Point mutations in a nanobody modelled against an alpha-glucosidase C-terminal domain-containing protein

The target was an alpha-glucosidase C-terminal domain-containing protein from Actinomycetes: MEPRPRRSHRRHLVRTRNGTRPPPAAGRTRVPAGDDPKCYALRRTSEDGKQTALRVYNFDSGAKNVTVDLTGTGIDTRQTPKDLYDGGKGPAIKGTKYTVSLPAYGFKILEVRAR

The starting nanobody, numbered sequentially along its chain, was: EVQLVESGGGLVQPGGSLRLSCAASGRTSSIGHMAWFRQAPGQEREFVAGIVIIDGITLYADSVRGRFTNSRDNSKNTLYLQMNSLRAEDTAVYYCAAGPIPRGGSLADGKNYDYWGQGTLVTVSS

A model of the two together, with the target as the first chain:
């Protein structure tokens, strides 16, 4: 059986019906959000290295609980993130599986500590 | 202090295509997200497609996913909506909207957009 072809320069994942996703740029890290094509997450660290954000998206027309896997991301798995746009607190991170509730077409940007 | 001007609307047959443009001018460096909304006569305004600029992420309403493509030309501060496989139910006035990165919630919530264009009419008719 042939292995599946590598997609080193293809953009077909960003052209799905569930929204357009760019390929990861250098310096950004995708965070797995399961196999649901309507869920997407990434970790982004500022240019000076002092801020790290977890960005979570719901591409669905209905509200969704989006669960991300923080394994291997370098994000400290025991913290309460800051919600960067309303100044409040996101749900506490209490392990490698982290769930955020998002409205239809919603997203959340959370400031997190890196380990 | 942002102005948005839509263009590209018109009359097209079912199954046809149109490309809408939204040119942004003024203090465009403050724009963090943009979207297309549409409103048919007698209907509430509805979300069509949105983009979060810093992440390059585009979201689509279910009714247009797979037929419409949202894209942006940063050098011209222009948002495009390529509409393919048009249907009669796509007939509406299409509005471009822009705002800073939202404070939270949904890209489909028009209250997250500070600036709106005047609209461009798309009519899909035999």
């Amino acid at each position: 059986m042939e292995p599946r072809p590598r997609r080193s320069h293809r953009r077909h994942l960003v052209r799905t019906r569930n929204g357009t996703r760019p390929p990861p740029a250098a310096g950004r890290t995708r965070v797995p959000a399961g196999d649901d094509p309507k869920c997407y997450a990434l970790r982004r660290t500022s240019e000076d290295g002092k801020q790290t954000a977890l960005r979570v998206y719901n591409f669905d027309s209905g509200a969704k609980n989006v669960t991300v896997d923080l394994t291997g991301t370098g994000i400290d798995t025991r913290q309460t993130p800051k919600d960067l746009y309303d100044g409040g607190k996101g749900p506490a991170i209490k392990g490698t599986k982290y769930t955020v509730s998002l409205p239809a077409y919603g997203f959340k940007i959370l400031e997190v500590r890196a380990r | 202090e942002v102005q948005l001007v839509e263009s590209g609307g018109g009359l097209v047959q079912p199954g046809g295509s149109l490309r809408l443009s939204c040119a942004a001018s003024g203090r465009t460096s403050s724009i963090g997200h943009m979207a297309w909304f549409r409103q048919a006569p007698g209907q509430e305004r509805e979300f069509v497609a949105g983009i979060v600029i810093i992440d390059g992420i585009t979201l689509y309403a279910d009714s247009v996913r797979g037929r419409f493509t949202n894209s942006r030309d940063n050098s011209k501060n222009t948002l495009y909506l390529q509409m393919n496989s048009l249907r009669a139910e796509d007939t509406a006035v299409y509005y471009c909207a822009a705002g800073p990165i939202p404070r939270g919630g949904s890209l489909a919530d028009g209250k997250n957009y500070d600036y709106w264009g005047q609209g461009t009419l798309v009519t899909v008719s035999s």

All structures and binding effects described here were predicted by computation, not measured in a laboratory.

The first mutant, with serine in place of both Ile54 and Gly56 in CDR2, was predicted to bind more avidly than the starting nanobody. Ile54 had rested against the target's Arg55. Ser54 hydrogen-bonded to that arginine instead and kept the backbone bond to target Arg44, while Ser56 grazed target residues Thr20 to Pro22. A hydroxyl plausibly suited this charged patch better than a hydrocarbon, although the two mutations were not separated. This mutant became the template.

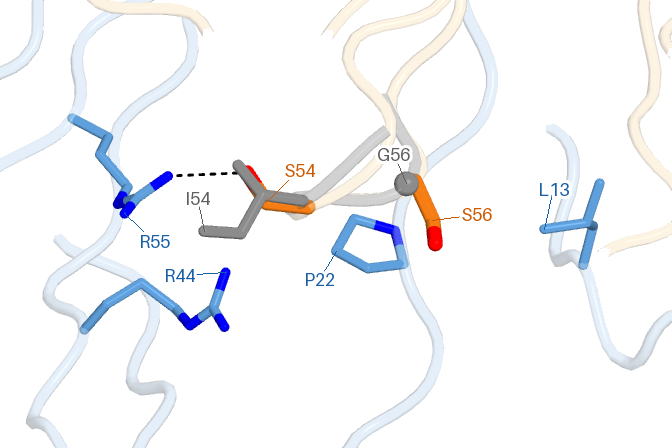
Ser54 and Ser56 near target Pro22, Arg44 and Arg55, with old side chains gray, new ones orange and target residues blue. Here and below, any dashes link polar atoms that lie close in one sampled model; the discussion ignores those that don't recur across predictions.

Modelling suggested that, with leucine in place of Asp55 and aspartate in place of Ser56, the binder lost much of its affinity. Asp55 had formed salt bridges with the target's Arg44 and Arg55 and a hydrogen bond with its Tyr57. Leucine, which can do neither, lay against target Tyr40 and Tyr57, and Asp56 only brushed target Arg6. The binder shifted, and its Ser54 lost both hydrogen bonds. Moving the negative charge one position along apparently could not replace it.

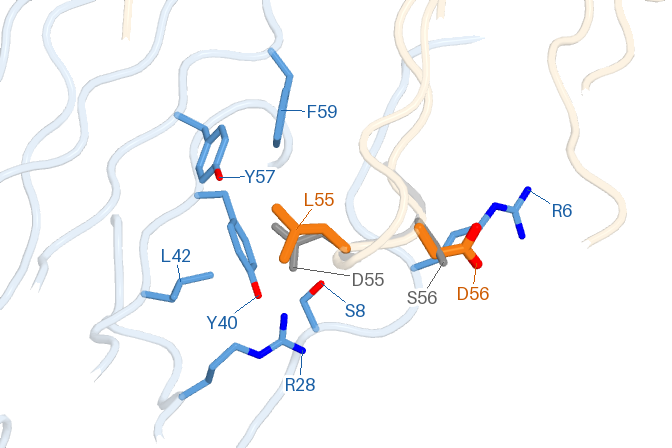
Leu55 and Asp56 with target Arg6, Tyr40 and Tyr57, the old binder laid onto the new pose.

Proline in place of Gly105 and isoleucine in place of Ser106, both in CDR3, gave a far looser predicted binder than the template. Gly105 had paired backbone to backbone with target Phe107, and Ser106 had hydrogen-bonded to the backbone of target Ala104. The mutant could not be placed reliably, but proline lacks an amide hydrogen and isoleucine a hydroxyl, so both bonds may have been at risk.

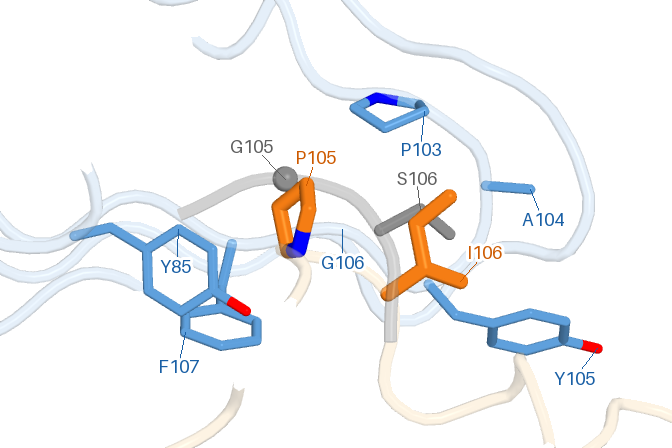
Pro105 and Ile106 with target Pro103, Ala104 and Phe107.

The mutant with tryptophan in place of both Ile57 and Ala108 was expected to bind far less avidly than the template. Ile57 had nestled among the target's Pro22, Tyr40, Tyr57 and Phe59, and Ala108 had lain against its Tyr105. No dependable binding mode emerged, perhaps because one site or both lacked room for an indole ring.

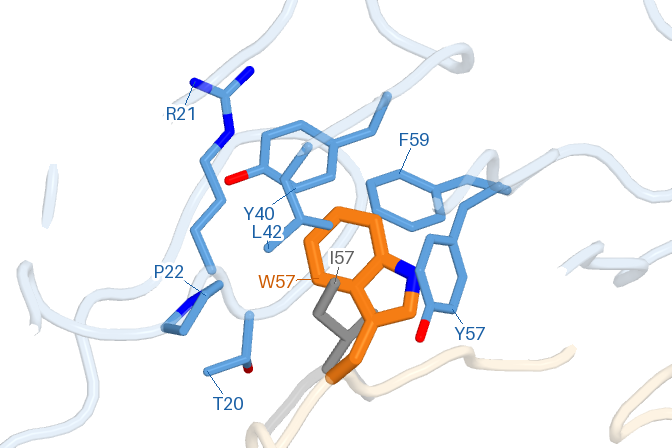
Trp57 with target Pro22, Tyr40, Tyr57 and Phe59, the mutant laid onto the template's pose.

With isoleucine in place of Val52 and glutamate in place of Gly105, modelled affinity fell steeply. Val52 had touched the rings of target Tyr57 and Phe107, the latter also being the backbone partner of Gly105. The mutant's position was uncertain, and added bulk at either site could have been responsible.

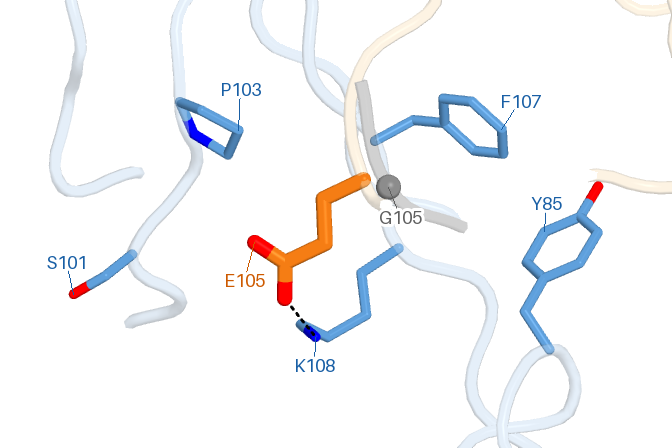
Glu105 with target Tyr85, Pro103 and Phe107.

Isoleucine in place of Ser56 and serine in place of Gly105 made a much looser binder in the prediction, again without a trustworthy pose. Ser56 had made only glancing contact, so suspicion fell on the loss of glycine, whose backbone can adopt angles that other residues resist.

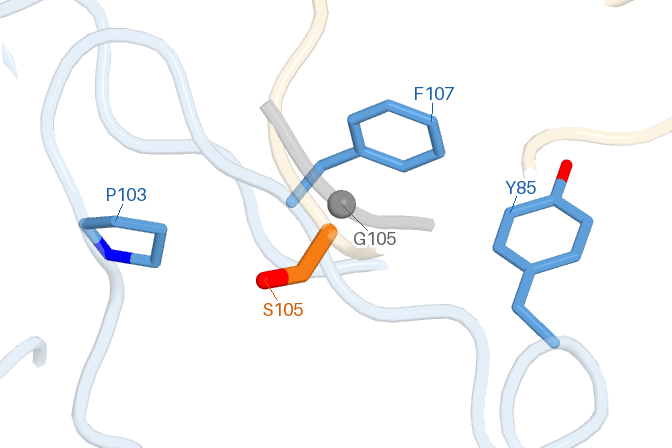
Ser105 with target Tyr85, Pro103 and Phe107.

The mutant with tryptophan in place of Ile57 and glutamate in place of Arg103 was likely to bind far less avidly than the template. It found no well-defined position. Besides enlarging the residue in the target's aromatic cluster, it reversed the charge of a side chain that had leaned on target Tyr85, between the acidic Asp83 and Asp86 in sequence.

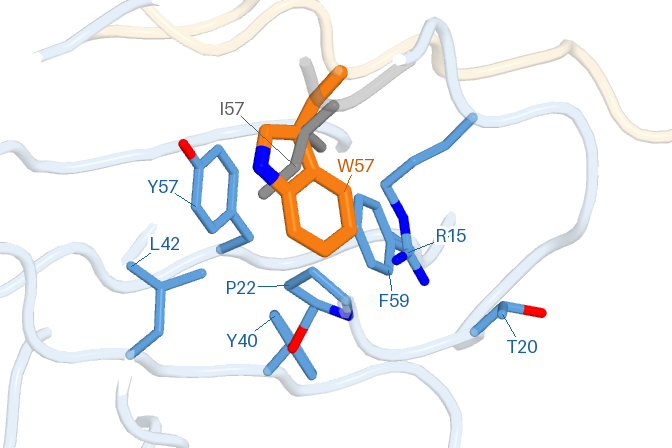
Trp57 with target Pro22, Tyr40, Tyr57 and Phe59.

Modelling suggested that serine in place of Gly104 and threonine in place of Ser106 cost the binder much affinity. Gly104 had skimmed target Tyr85, Phe107 and Lys108, whereas Ser104 made no lasting contact. Thr106 kept the bond to the backbone of target Ala104 and added one to Tyr105, but no longer rested on target Pro103. These modest changes did not explain so large a loss.

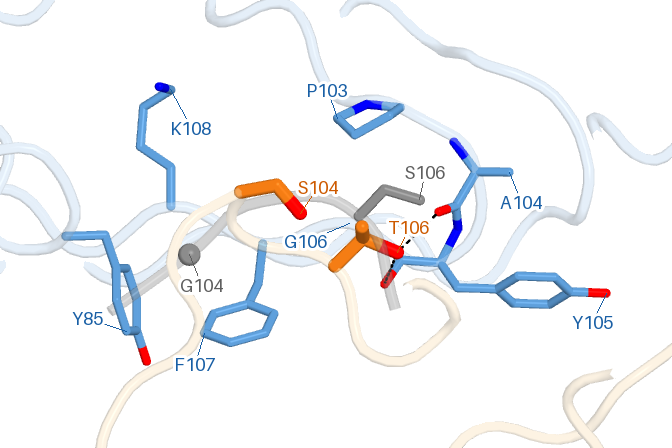
Ser104 and Thr106 with target Tyr85, Pro103, Ala104 and Tyr105.

Valine in place of Ser54 and glutamate in place of Gly104 yielded a far looser predicted binder. Val54 retained the backbone bond to target Arg44 but had no hydroxyl for target Arg55, and Glu104 found no steady partner. The lost bond may have contributed, as may reduced flexibility in CDR3.

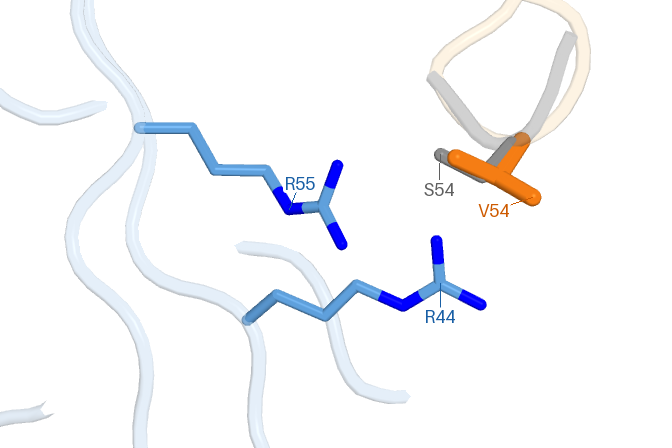
Val54 with target Arg44 and Arg55.

The mutant with isoleucine in place of Gly104 and arginine in place of Gly105 was predicted to bind much less avidly than the template. Ile104 only grazed the target's Pro103 and Phe107. Arg105 preserved the backbone bond to that phenylalanine and also lay against it, yet the binder shifted. Keeping the bond was thus not enough, and the glycines may have mattered for the loop's shape.

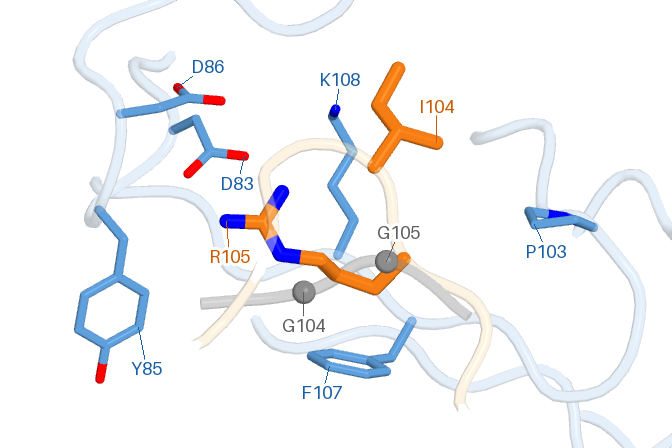
Ile104 and Arg105 with target Tyr85, Pro103 and Phe107.

With glutamate in place of Asp55 and leucine in place of Ile57, the binder lost a great deal of computed affinity. Glu55 kept both salt bridges and added one to target Arg28, but lost the hydrogen bond to target Tyr57. Leu57 no longer reached target Pro22, and the binder's Val52 came away from target Tyr57 and Phe107. Side-chain length and branching seemed to matter even when charge and hydrophobicity were conserved.

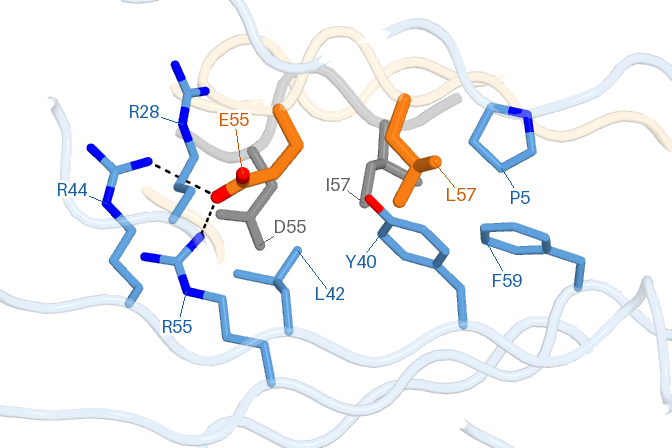
Glu55 and Leu57 with target Arg28, Tyr40, Arg44, Arg55 and Phe59.

Tryptophan in place of Ile57 and serine in place of Gly104 produced a far looser modelled binder, with no credible placement. Crowding of the target's aromatic cluster and stiffening of CDR3 were both possible causes.

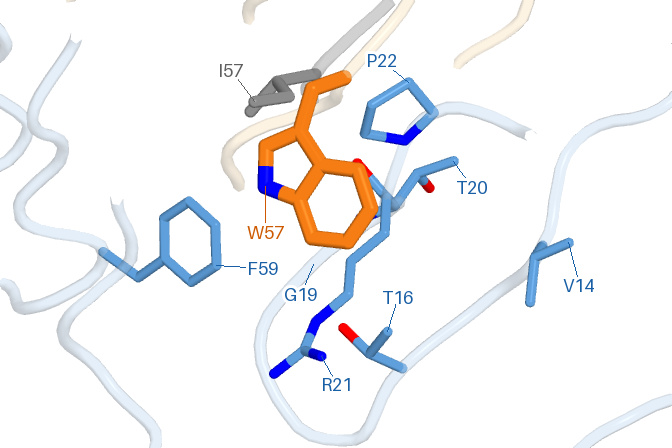
Trp57 with target Thr20, Pro22 and Phe59, the mutant laid onto the template's pose.

The mutant with alanine in place of Pro102 and serine in place of Arg103 was expected to bind more avidly than the template. Ala102 touched target Phe107 more lightly than proline had. Ser103 kept the arginine's contact with target Tyr85 and added hydrogen bonds to target Asp83 and the backbone of Ile109. The binder's Ile101 gained contact with target Phe107, and its Gly104 formed a backbone bond to the same residue. Together, the smaller residues may have let the loop settle closer. This mutant became the template.

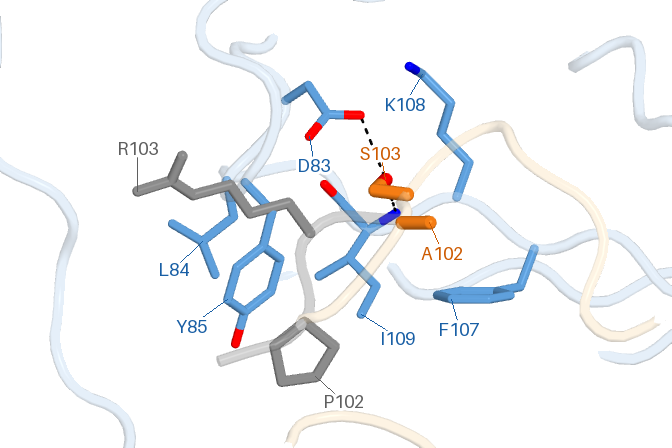
Ala102 and Ser103 with target Asp83, Tyr85, Phe107 and Ile109.

Modelling suggested that, with glutamine in place of Asp55 and leucine in place of Ile101, affinity dropped sharply. The mutant could not be positioned with confidence. Neutral glutamine cannot form salt bridges with the target's arginines, and leucine may have fitted less well than Ile101 against target Tyr85 and Phe107.

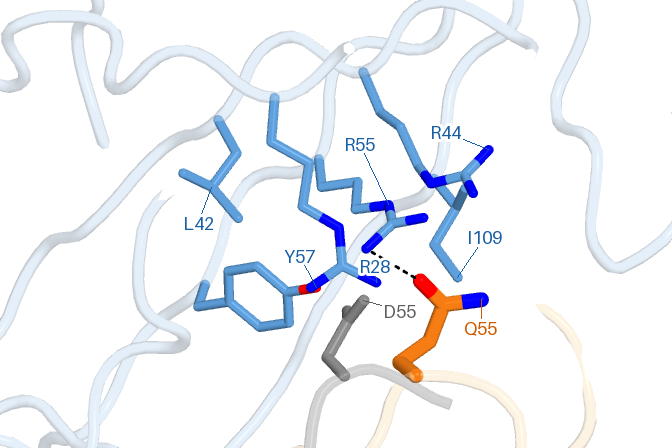
Gln55 with target Arg28, Arg44, Arg55 and Tyr57.

Phenylalanine in place of His33, in CDR1, and asparagine in place of Thr58, in CDR2, gave a tighter predicted binder than the template. His33 had brushed target Phe107, while Phe33 made no persistent contact. Thr58 had lain against target Thr20 and bonded to it backbone to backbone, whereas Asn58 used its side-chain amide. The binder shifted, and its Ile101 left target Phe107. Its Ser103 traded a side-chain bond to target Ile109 for bonds to the backbone of target Leu84 and Tyr85. The gain may have come from this reseating, though neither mutation could be credited alone. This mutant became the template.

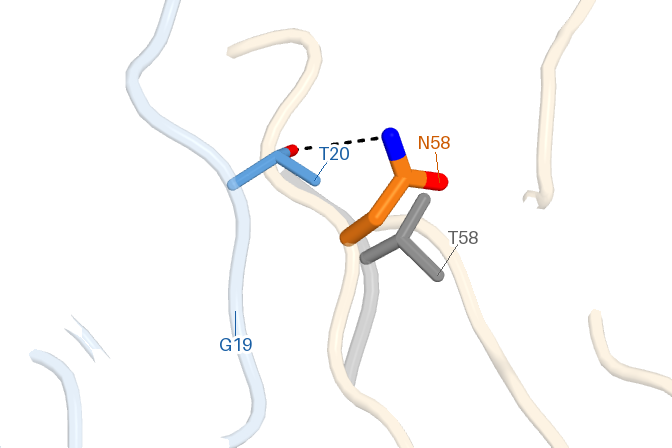
Asn58 with target Gly19 and Thr20.

That template, carrying Phe33, Ser54, Ser56, Asn58, Ala102 and Ser103, was the best design overall. It had a confidently modelled interface and was predicted to bind far better than the starting nanobody. Its sequence was: EVQLVESGGGLVQPGGSLRLSCAASGRTSSIGFMAWFRQAPGQEREFVAGIVISDSINLYADSVRGRFTNSRDNSKNTLYLQMNSLRAEDTAVYYCAAGPIASGGSLADGKNYDYWGQGTLVTVSS

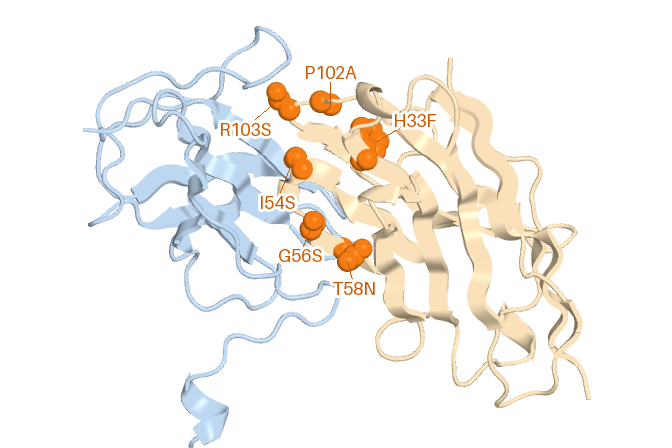
The final complex, with the target pale blue, the binder pale orange and side chains that differ from the start as orange spheres.

Because the mutations came in pairs, preferences at single positions remained inferences. In CDR2, the predictions favored aspartate at 55 against the target's Arg44, Arg55 and Tyr57, small polar residues at 54 and 56, and asparagine at 58 beside target Thr20. The target's aromatic surface suited the compact hydrophobic side chains of the binder's Val52, Ile57 and Leu59, with Phe47 and Ala108 against target Tyr105.

In CDR3, the predictions favored Ile101 against target Tyr85, alanine at 102, and serine at 103 for hydrogen bonds to the target's Asp83 to Asp86 loop. They also favored glycines at 104 and 105, followed by Ser106 and Leu107, a stretch that bonded to the target's backbone from Ala104 to Phe107. The changes to avoid were replacing Asp55 or either glycine, and putting tryptophan at 57, since every mutant that did so was predicted to bind far more weakly.